The target is a nuclear transport factor 2 family protein from Acidobacteriota.

Target sequence: MSESDNTKVVESIFANFGRGDVPGVLAALAEDVEWLIPGPSIIPYAGLRRGHEEVAQFFMALGGAVEFEQFEPREFVAQGDTIIVLGFERGRVRATEKVFDNPWAMRFQLRRRRVVSFRSYEDTAAVAAAFSPQ

Starting antibody Fv, with heavy (HC) and light (LC) chains each numbered sequentially: VH: EVQLVESGGVLVKPGGSLKLSCAASGFTLRKYQMSWVRQTPEKRLEWVATIDNYNGDEYYTDDVKGRFTVSRDNARNNLFLQMSHLRSEDTGIYYCSRDWLFVGLEFWGRGTTLTVSS VL: DIQMTQSPTSLSVSVGETVTITCRISENIYYGLAWYQQKEGKSPQLLVYAASKLADGVPSRFSGSGSGTQYSLKINSLQSEDFGNYYCQHNLGPVYTFGGGTKVEIK

Structure prediction before any mutation:
């Protein structure tokens, strides 16, 4: 697989996410994908998820908890079967009405044009603070 | 306070064209996914079109592809639905709605009525 | 193509009765289902999202359940203000299909 092919798969994930096409995102993931969002339990969508069912539940938990005002993948860096995407998001937490600014890096590992491992690296302190009532 | 006000619905002959407008207030329209939904005289709800807040990509139900175009003027906080080659089956109440990704159509306008009839 | 079958198409019920409306979908939609209520002369309003979560201000007598290809909306002890039309919708894109609707009317 070329780095260009892997980058196109990851670009499709962000495009499908932006339009709410969860089946389209899942189609790019291996059936046994590992999907990790870091953070303490106050962030209701944080944690490790395995497989399509649990990743779908992540998107439902995220959508119920946060309204995004900005979500911007900015820079794509490819090395072999790994894609790193640097980006930014601004979200408003539904329960507290607090806003967070969260610069992030997302690591995708691919095999045979499917993501087998995903992990976000982000400002979990900023996100967790927004989920705190005070 | 979130408000959505649709306008432009009238009686039009089959084959005609029309542009519907939706004025949004209480939020910045560019930051949200926006949808058009219509209700037929038989009270069925039909999703018509969506414009996303990620890339500005447009999505349409099959029945309206090539005939309808959704667009927005972010500076004036307006959403539009340009319609052409109208058919009697397009008759209904057209709602604009603020679409919350993975949740649904949380805020609805009051609708504007389009009648397509000879 | 995703097909949605909402049943029943109508119900004639009395205040205080329990009502169940069912939505069947031709494919697994992973809890990506919303329920809407439309009272006579009004715009639709979101009742339930993510199959089971109540929208803000919705009374607790409403509940959603289900998974996979079958979902239900339940109204416990129906009140006079609950008469109207109910619609399910799958909303995990890229197509956002509504069910055919269920009219709930006074017996």
């Amino acid at each position: 697989m070329s780095e260009s092919d892997n980058t196109k798969v990851v670009e499709s994930i962000f495009a499908n996410f932006g339009r709410g096409d969860v089946p389209g995102v899942l189609a790019a993931l291996a059936e046994d994908v590992e999907w990790l969002i870091p953070g303490p339990s106050i962030i209701p969508y944080a944690g490790l998820r395995r497989g399509h069912e649990e990743v779908a539940q992540f998107f439902m938990a995220l959508g119920g908890a946060v309204e995004f005002e900005q979500f911007e993948p900015r820079e794509f860096v490819a090395q072999g079967d790994t894609i790193i995407v640097l980006g930014f998001e601004r979200g408003r937490v539904r329960a507290t009405e607090k806003v967070f600014d969260n610069p992030w890096a997302m690591r995708f590992q691919l095999r045979r044009r499917r993501v087998v491992s995903f992990r976000s690296y982000e400002d979990t302190a900023a996100v967790a603070a927004a989920f705190s009532p005070q | 306070e979130v408000q959505l006000v649709e306008s432009g619905g009238v009686l039009v002959k089959p084959g005609g064209s029309l542009k519907l407008s939706c004025a949004a207030s209480g939020f910045t329209l560019r930051k949200y996914q926006m949808s058009w939904v219509r209700q037929t005289p038989e009270k069925r709800l039909e999703w018509v079109a969506t414009i996303d807040n990620y890339n500005g990509d447009e999505y349409y139900t099959d029945d309206v592809k090539g005939r309808f175009t959704v667009s927005r003027d972010n500076a004036r906080n307006n959403l539009f639905l340009q319609m052409s080659h109208l058919r009697s089956e397009d008759t209904g109440i057209y709602y604009c709605s603020r679409d919350w990704l993975f949740v649904g159509l949380e805020f609805w306008g009051r609708g504007t009525t389009l009648t397509v009839s000879s | 193509d995703i097909q949605m079958t909402q049943s029943p198409t109508s119900l004639s019920v009395s205040v205080g009765e329990t009502v169940t409306i069912t939505c069947r979908i031709s494919e697994n939609i992973y809890y990506g289902l919303a329920w809407y209520q439309q009272k006579e002369g009004k715009s639709p309003q979101l009742l339930v999202y993510a199959a089971s979560k109540l929208a803000d201000g919705v009374p607790s007598r409403f509940s959603g359940s289900g998974s996979g290809t079958q979902y239900s909306l339940k109204i416990n002890s129906l009140q006079s203000e609950d008469f109207g039309n109910y619609y399910c919708q799958h909303n995990l894109g890229p197509v956002y299909t509504f069910g055919g609707g269920t009219k709930v009317e006074i017996k």

All structures and binding effects described here were computed, and none was measured.

## Design 1: HC L101->T

HC L101, in CDR-H3, rested against G20 in a target loop. With threonine there, the binder's predicted hold on the target was far weaker. No reliable binding pose emerged. Glycine leaves its backbone exposed, and threonine may have been too short and polar to cover it.

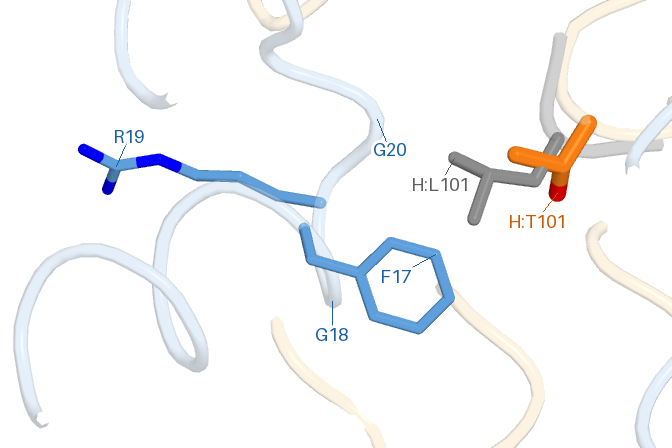
HC L101->T beside target F17, G18, R19 and G20, with the old side chain gray, the new one orange and the target blue. The close-ups each come from a single predicted structure, whose polar contacts are dashed; a bond that most other predictions lack is treated as absent in the text.

## Design 2: HC Y54->T/E106->Q

HC Y54, in CDR-H2, lay against target G18, F71 and P73, while HC E106, in CDR-H3, formed a salt bridge with target R94. Mutating both yielded a binder predicted to roughly match the starting design. The threonine only grazed target E69, the glutamine found no stable partner, and LC Y96 lost its hydrogen bond to the target's R19 backbone. These contacts may have been dispensable.

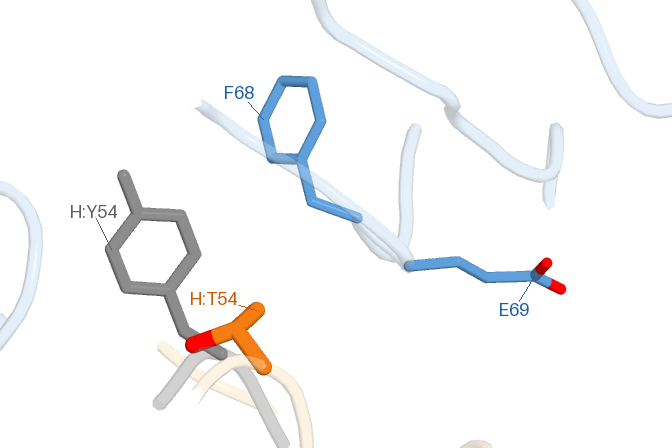
HC Y54->T near target F68 and E69, with the two binders overlaid.

## Design 3: HC L101->E

This mutation put a negative charge in place of the leucine covering target G20. Predicted binding moved sharply downward, and the complex could not be modelled with confidence. Burying a carboxylate against backbone is costly, which may explain the loss.

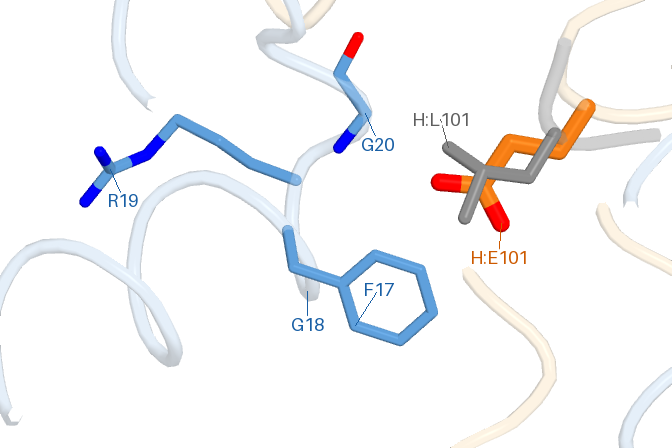
HC L101->E beside target F17, G18, R19 and G20.

## Design 4: HC L101 unchanged, LC Y30->G

LC Y30, in CDR-L1, leaned on the target's helical residues L26, E53 and A56. When it became glycine, predicted binding dropped steeply. No dependable pose remained. Removing the ring probably emptied a packing site and may also have loosened the loop.

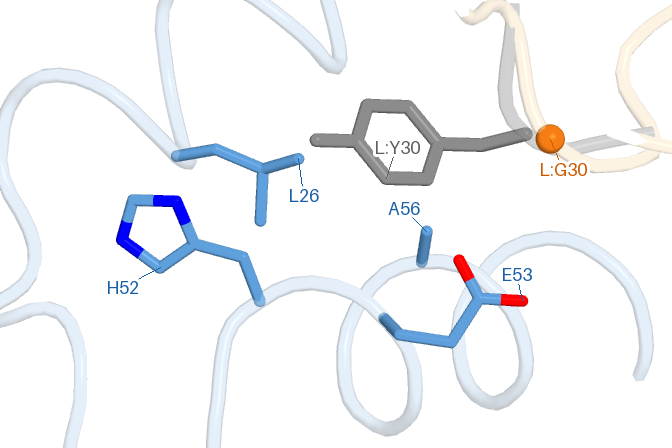
LC Y30->G overlaid near target L26, H52, E53 and A56.

## Design 5: HC Y32->W/L101->Y

HC Y32, in CDR-H1, touched E67 on a target strand, and HC L101 covered target G20. With both enlarged, the modelled grip was much weaker. The pose was uncertain. Crowding is plausible, though either ring could have caused it.

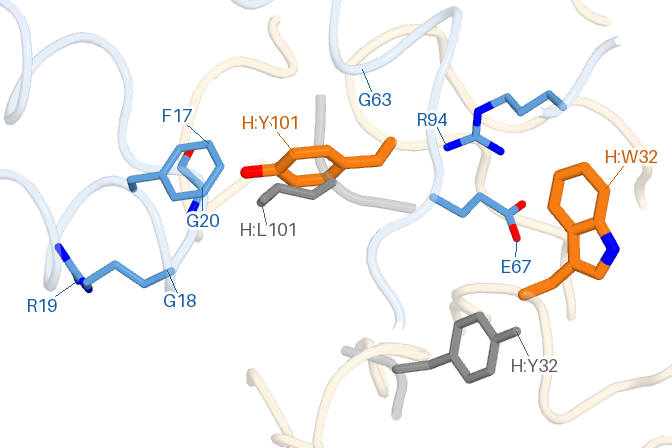
HC Y32->W/L101->Y near target F17 through G20, G63, E67 and R94.

## Design 6: HC Y32->H/LC L92->V

HC Y32 sat against target E67, and LC L92, in CDR-L3, touched target V22 and M60. Shrinking both gave a binder predicted to be tighter, which became the best design so far. The histidine hydrogen-bonded to E67, while the valine kept only the V22 contact. A donor suits that acidic neighbor, but neither mutation was tested alone.

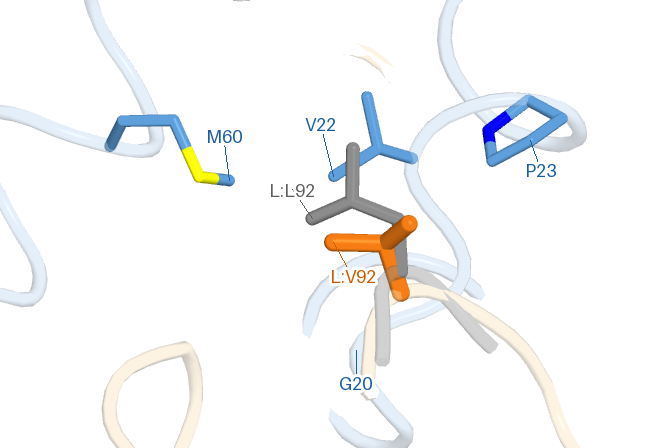
LC L92->V near target G20, V22, P23 and M60.

## Design 7: HC L101->F/LC Y30->L

In the best design so far, HC L101 met target G20, and LC Y30 met target P23, L26 and A56. The predicted direction for this pair was steeply downward, with no trustworthy pose. Both replacements were hydrophobic, suggesting that at least one site needed a particular shape as well.

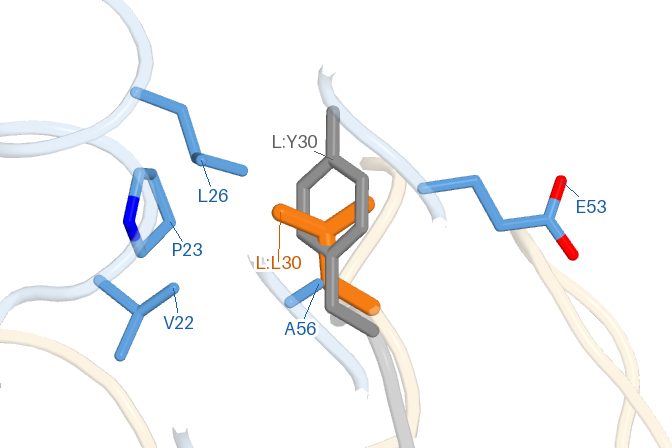
LC Y30->L near target V22, P23, L26, E53 and A56.

## Design 8: HC W100->F/LC G93->A

HC W100, in CDR-H3, hydrogen-bonded to the backbone of target G63 and V66 and lay against V66, E67 and R94. LC G93, in CDR-L3, shared a backbone hydrogen bond with target G20. After both changes, computed binding went down. Phenylalanine still touched E67 and R94, and LC P94 reached target R19, but those hydrogen bonds vanished. Either phenylalanine's lack of a donor or alanine's added methyl could have been responsible.

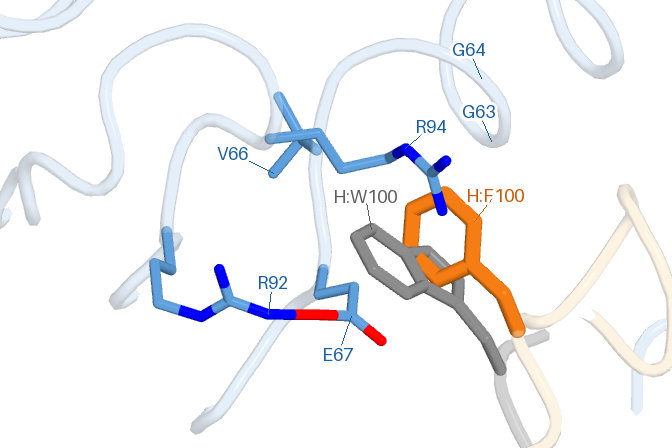
HC W100->F near target G63, G64, V66, E67, R92 and R94.

## Design 9: LC Y31->E

LC Y31, in CDR-L1, hydrogen-bonded to target E53 and also touched Q57 and M60. In the glutamate variant, the predicted hold was essentially unchanged. The new side chain merely brushed M60, while LC Y30 picked up contact with E53, perhaps compensating. The mutation was not kept.

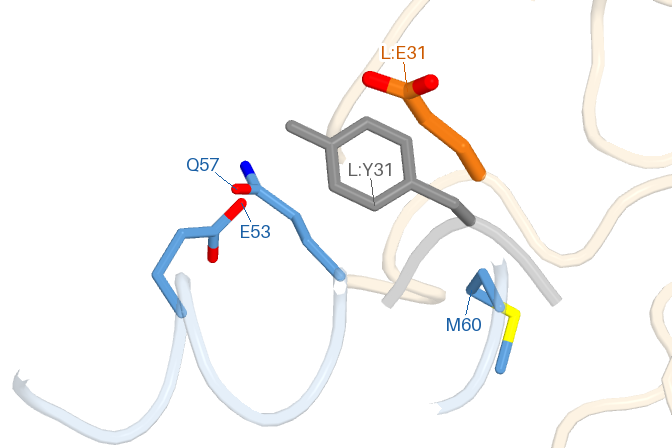
LC Y31->E near target E53, Q57 and M60.

## Design 10: HC L101->I

Here the leucine over target G20 was exchanged for its isomer. That produced a binder predicted to be looser. Isoleucine made only glancing contact with target F17, G18, G20 and G63. Like threonine, it branches next to the backbone, which may have kept it from settling where leucine did.

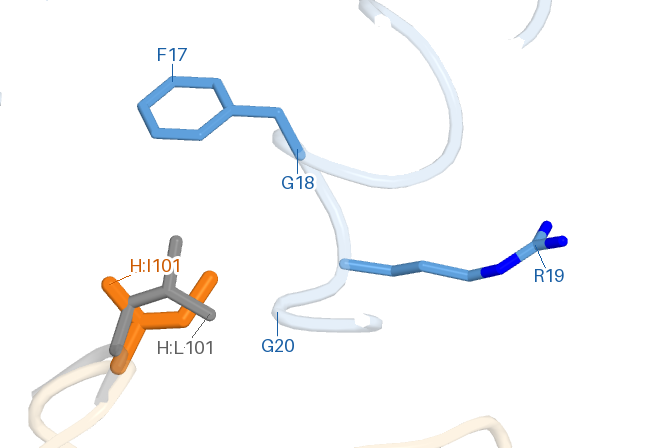
HC L101->I beside target F17, G18, R19 and G20.

## Design 11: HC V103->Y

HC V103, in CDR-H3, lightly brushed target G63, G64 and R94. With tyrosine, the computed effect on binding was strongly downward, and no convincing pose was found. The valine's light contacts apparently did not mean there was room for a ring.

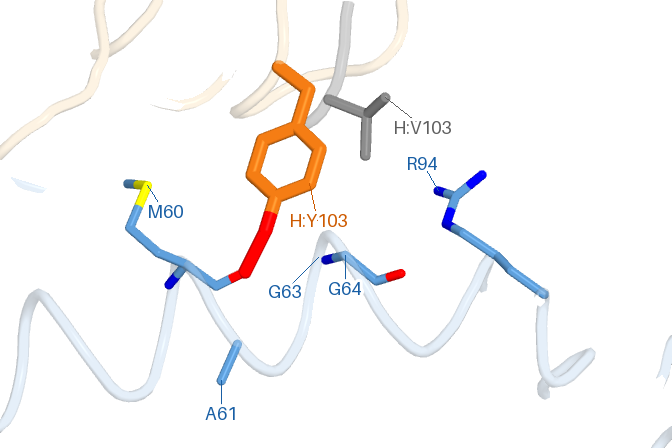
HC V103->Y near target M60, A61, G63, G64 and R94.

## Design 12: HC N53->D/LC Y31->D

HC N53, in CDR-H2, hydrogen-bonded to the backbone of target F68, and LC Y31 engaged target E53, Q57 and M60. With two aspartates, predicted binding fell a long way. They only skimmed target G18 and M60, respectively. HC K31 lost its packing against target E69, although HC Y54 gained target F14 and A15, and HC Y59 hydrogen-bonded to target R19. Since LC position 31 had tolerated glutamate, suspicion falls on losing asparagine's donor near an acidic strand, but this was not isolated.

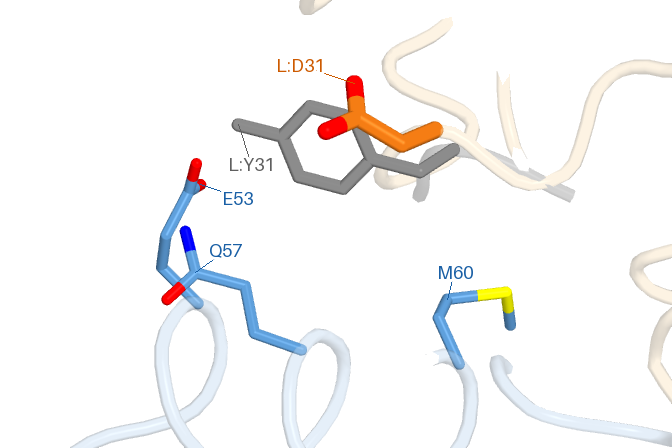
LC Y31->D near target E53, Q57 and M60.

## Design 13: HC Y54->F/L101->D

HC Y54 rested on target G18 and F71, and HC L101 on target G20. This variant's predicted hold was far weaker, and its pose was unresolved. Aspartate is the likelier cause, given the result with glutamate at that position and the earlier tolerance of a larger change at HC Y54.

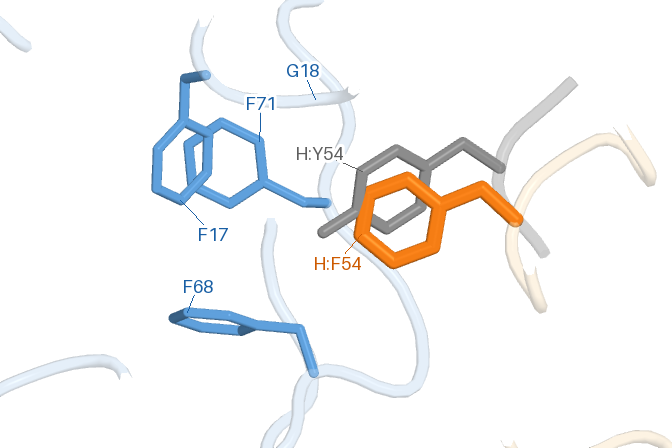
HC Y54->F near target F17, G18, F68 and F71.

## Design 14: HC W100->R

HC W100 bonded to the target backbone at G63 and V66 and touched V66, E67 and R94. Arginine yielded a tighter predicted binder and became the best design so far. It lay against E67 and R94, and HC V103 settled onto target G63. Its charge may have suited E67, but it also sat near the positive R94, and HC E106 came close to the negative E67. The contacts only partly explain the gain.

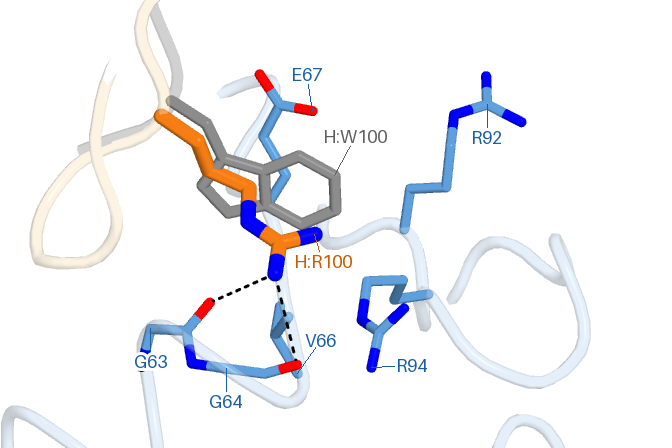
HC W100->R near target G63, G64, V66, E67, R92 and R94.

## Design 15: HC K31->N/LC V95->P

HC K31, in CDR-H1, formed a salt bridge with target E69 but sat near the like-charged target R92. LC V95, in CDR-L3, had no lasting target contact. Predicted binding moved upward, and both mutations were kept. Asparagine still touched E69, and proline made no steady contact. HC N53 gained a hydrogen bond to the E69 backbone, and HC L101 added target F17 and R19, while LC V92 and P94 lost target V22 and D21, respectively. Relieved repulsion or a stiffer loop could each have helped.

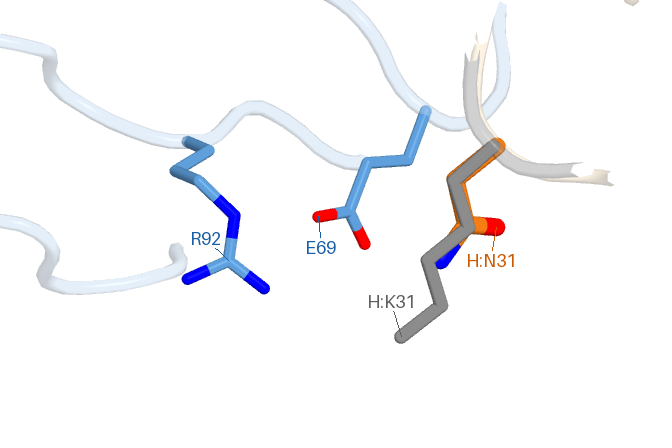
HC K31->N near target E69 and R92.

## What this target wants

Design 15 was the best overall, carrying HC K31->N/Y32->H/W100->R and LC L92->V/V95->P. It had a confidently modelled interface and was predicted to bind far better than the starting design.

Final sequence: VH: EVQLVESGGVLVKPGGSLKLSCAASGFTLRNHQMSWVRQTPEKRLEWVATIDNYNGDEYYTDDVKGRFTVSRDNARNNLFLQMSHLRSEDTGIYYCSRDRLFVGLEFWGRGTTLTVSS VL: DIQMTQSPTSLSVSVGETVTITCRISENIYYGLAWYQQKEGKSPQLLVYAASKLADGVPSRFSGSGSGTQYSLKINSLQSEDFGNYYCQHNVGPPYTFGGGTKVEIK

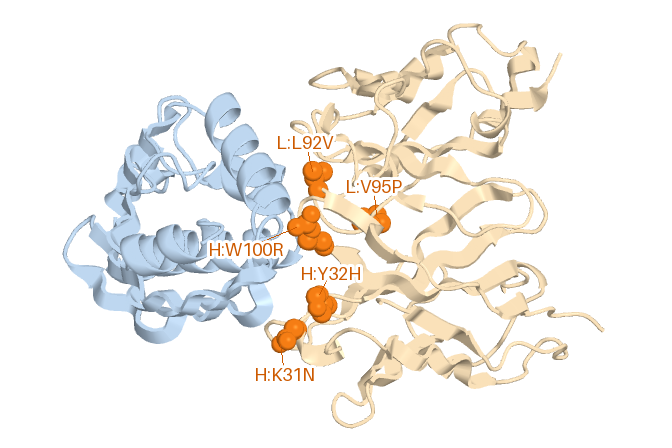
The final complex, with the target pale blue, the binder pale orange and mutated side chains as orange spheres.

The predictions favor a closely fitted hydrophobic center. Leucine at HC 101 covered target F17, R19 and G20, and every design that replaced it fared worse. HC F102, never varied, spanned target F17, G20, V22, F59, M60 and G63. Beside them, the models preferred valine to tyrosine at HC 103, and tyrosine at LC 30 against target P23, L26 and A56.

Along the target's E67 to E69 strand, the predictions favor hydrogen-bond donors: histidine at HC 32, asparagine at HC 53 and arginine at HC 100, which bonded to the target's G63 backbone in the final model. Only the arginine was tested alone. HC 31, 54 and 106 and LC 31 appeared more forgiving, and salt bridges could be given up without a net predicted loss.

The changes to avoid, by these predictions, are charge or altered shape at HC 101, bulk at HC 103, loss of the LC Y30 ring and, less certainly, removal of donors that reach the target's backbone.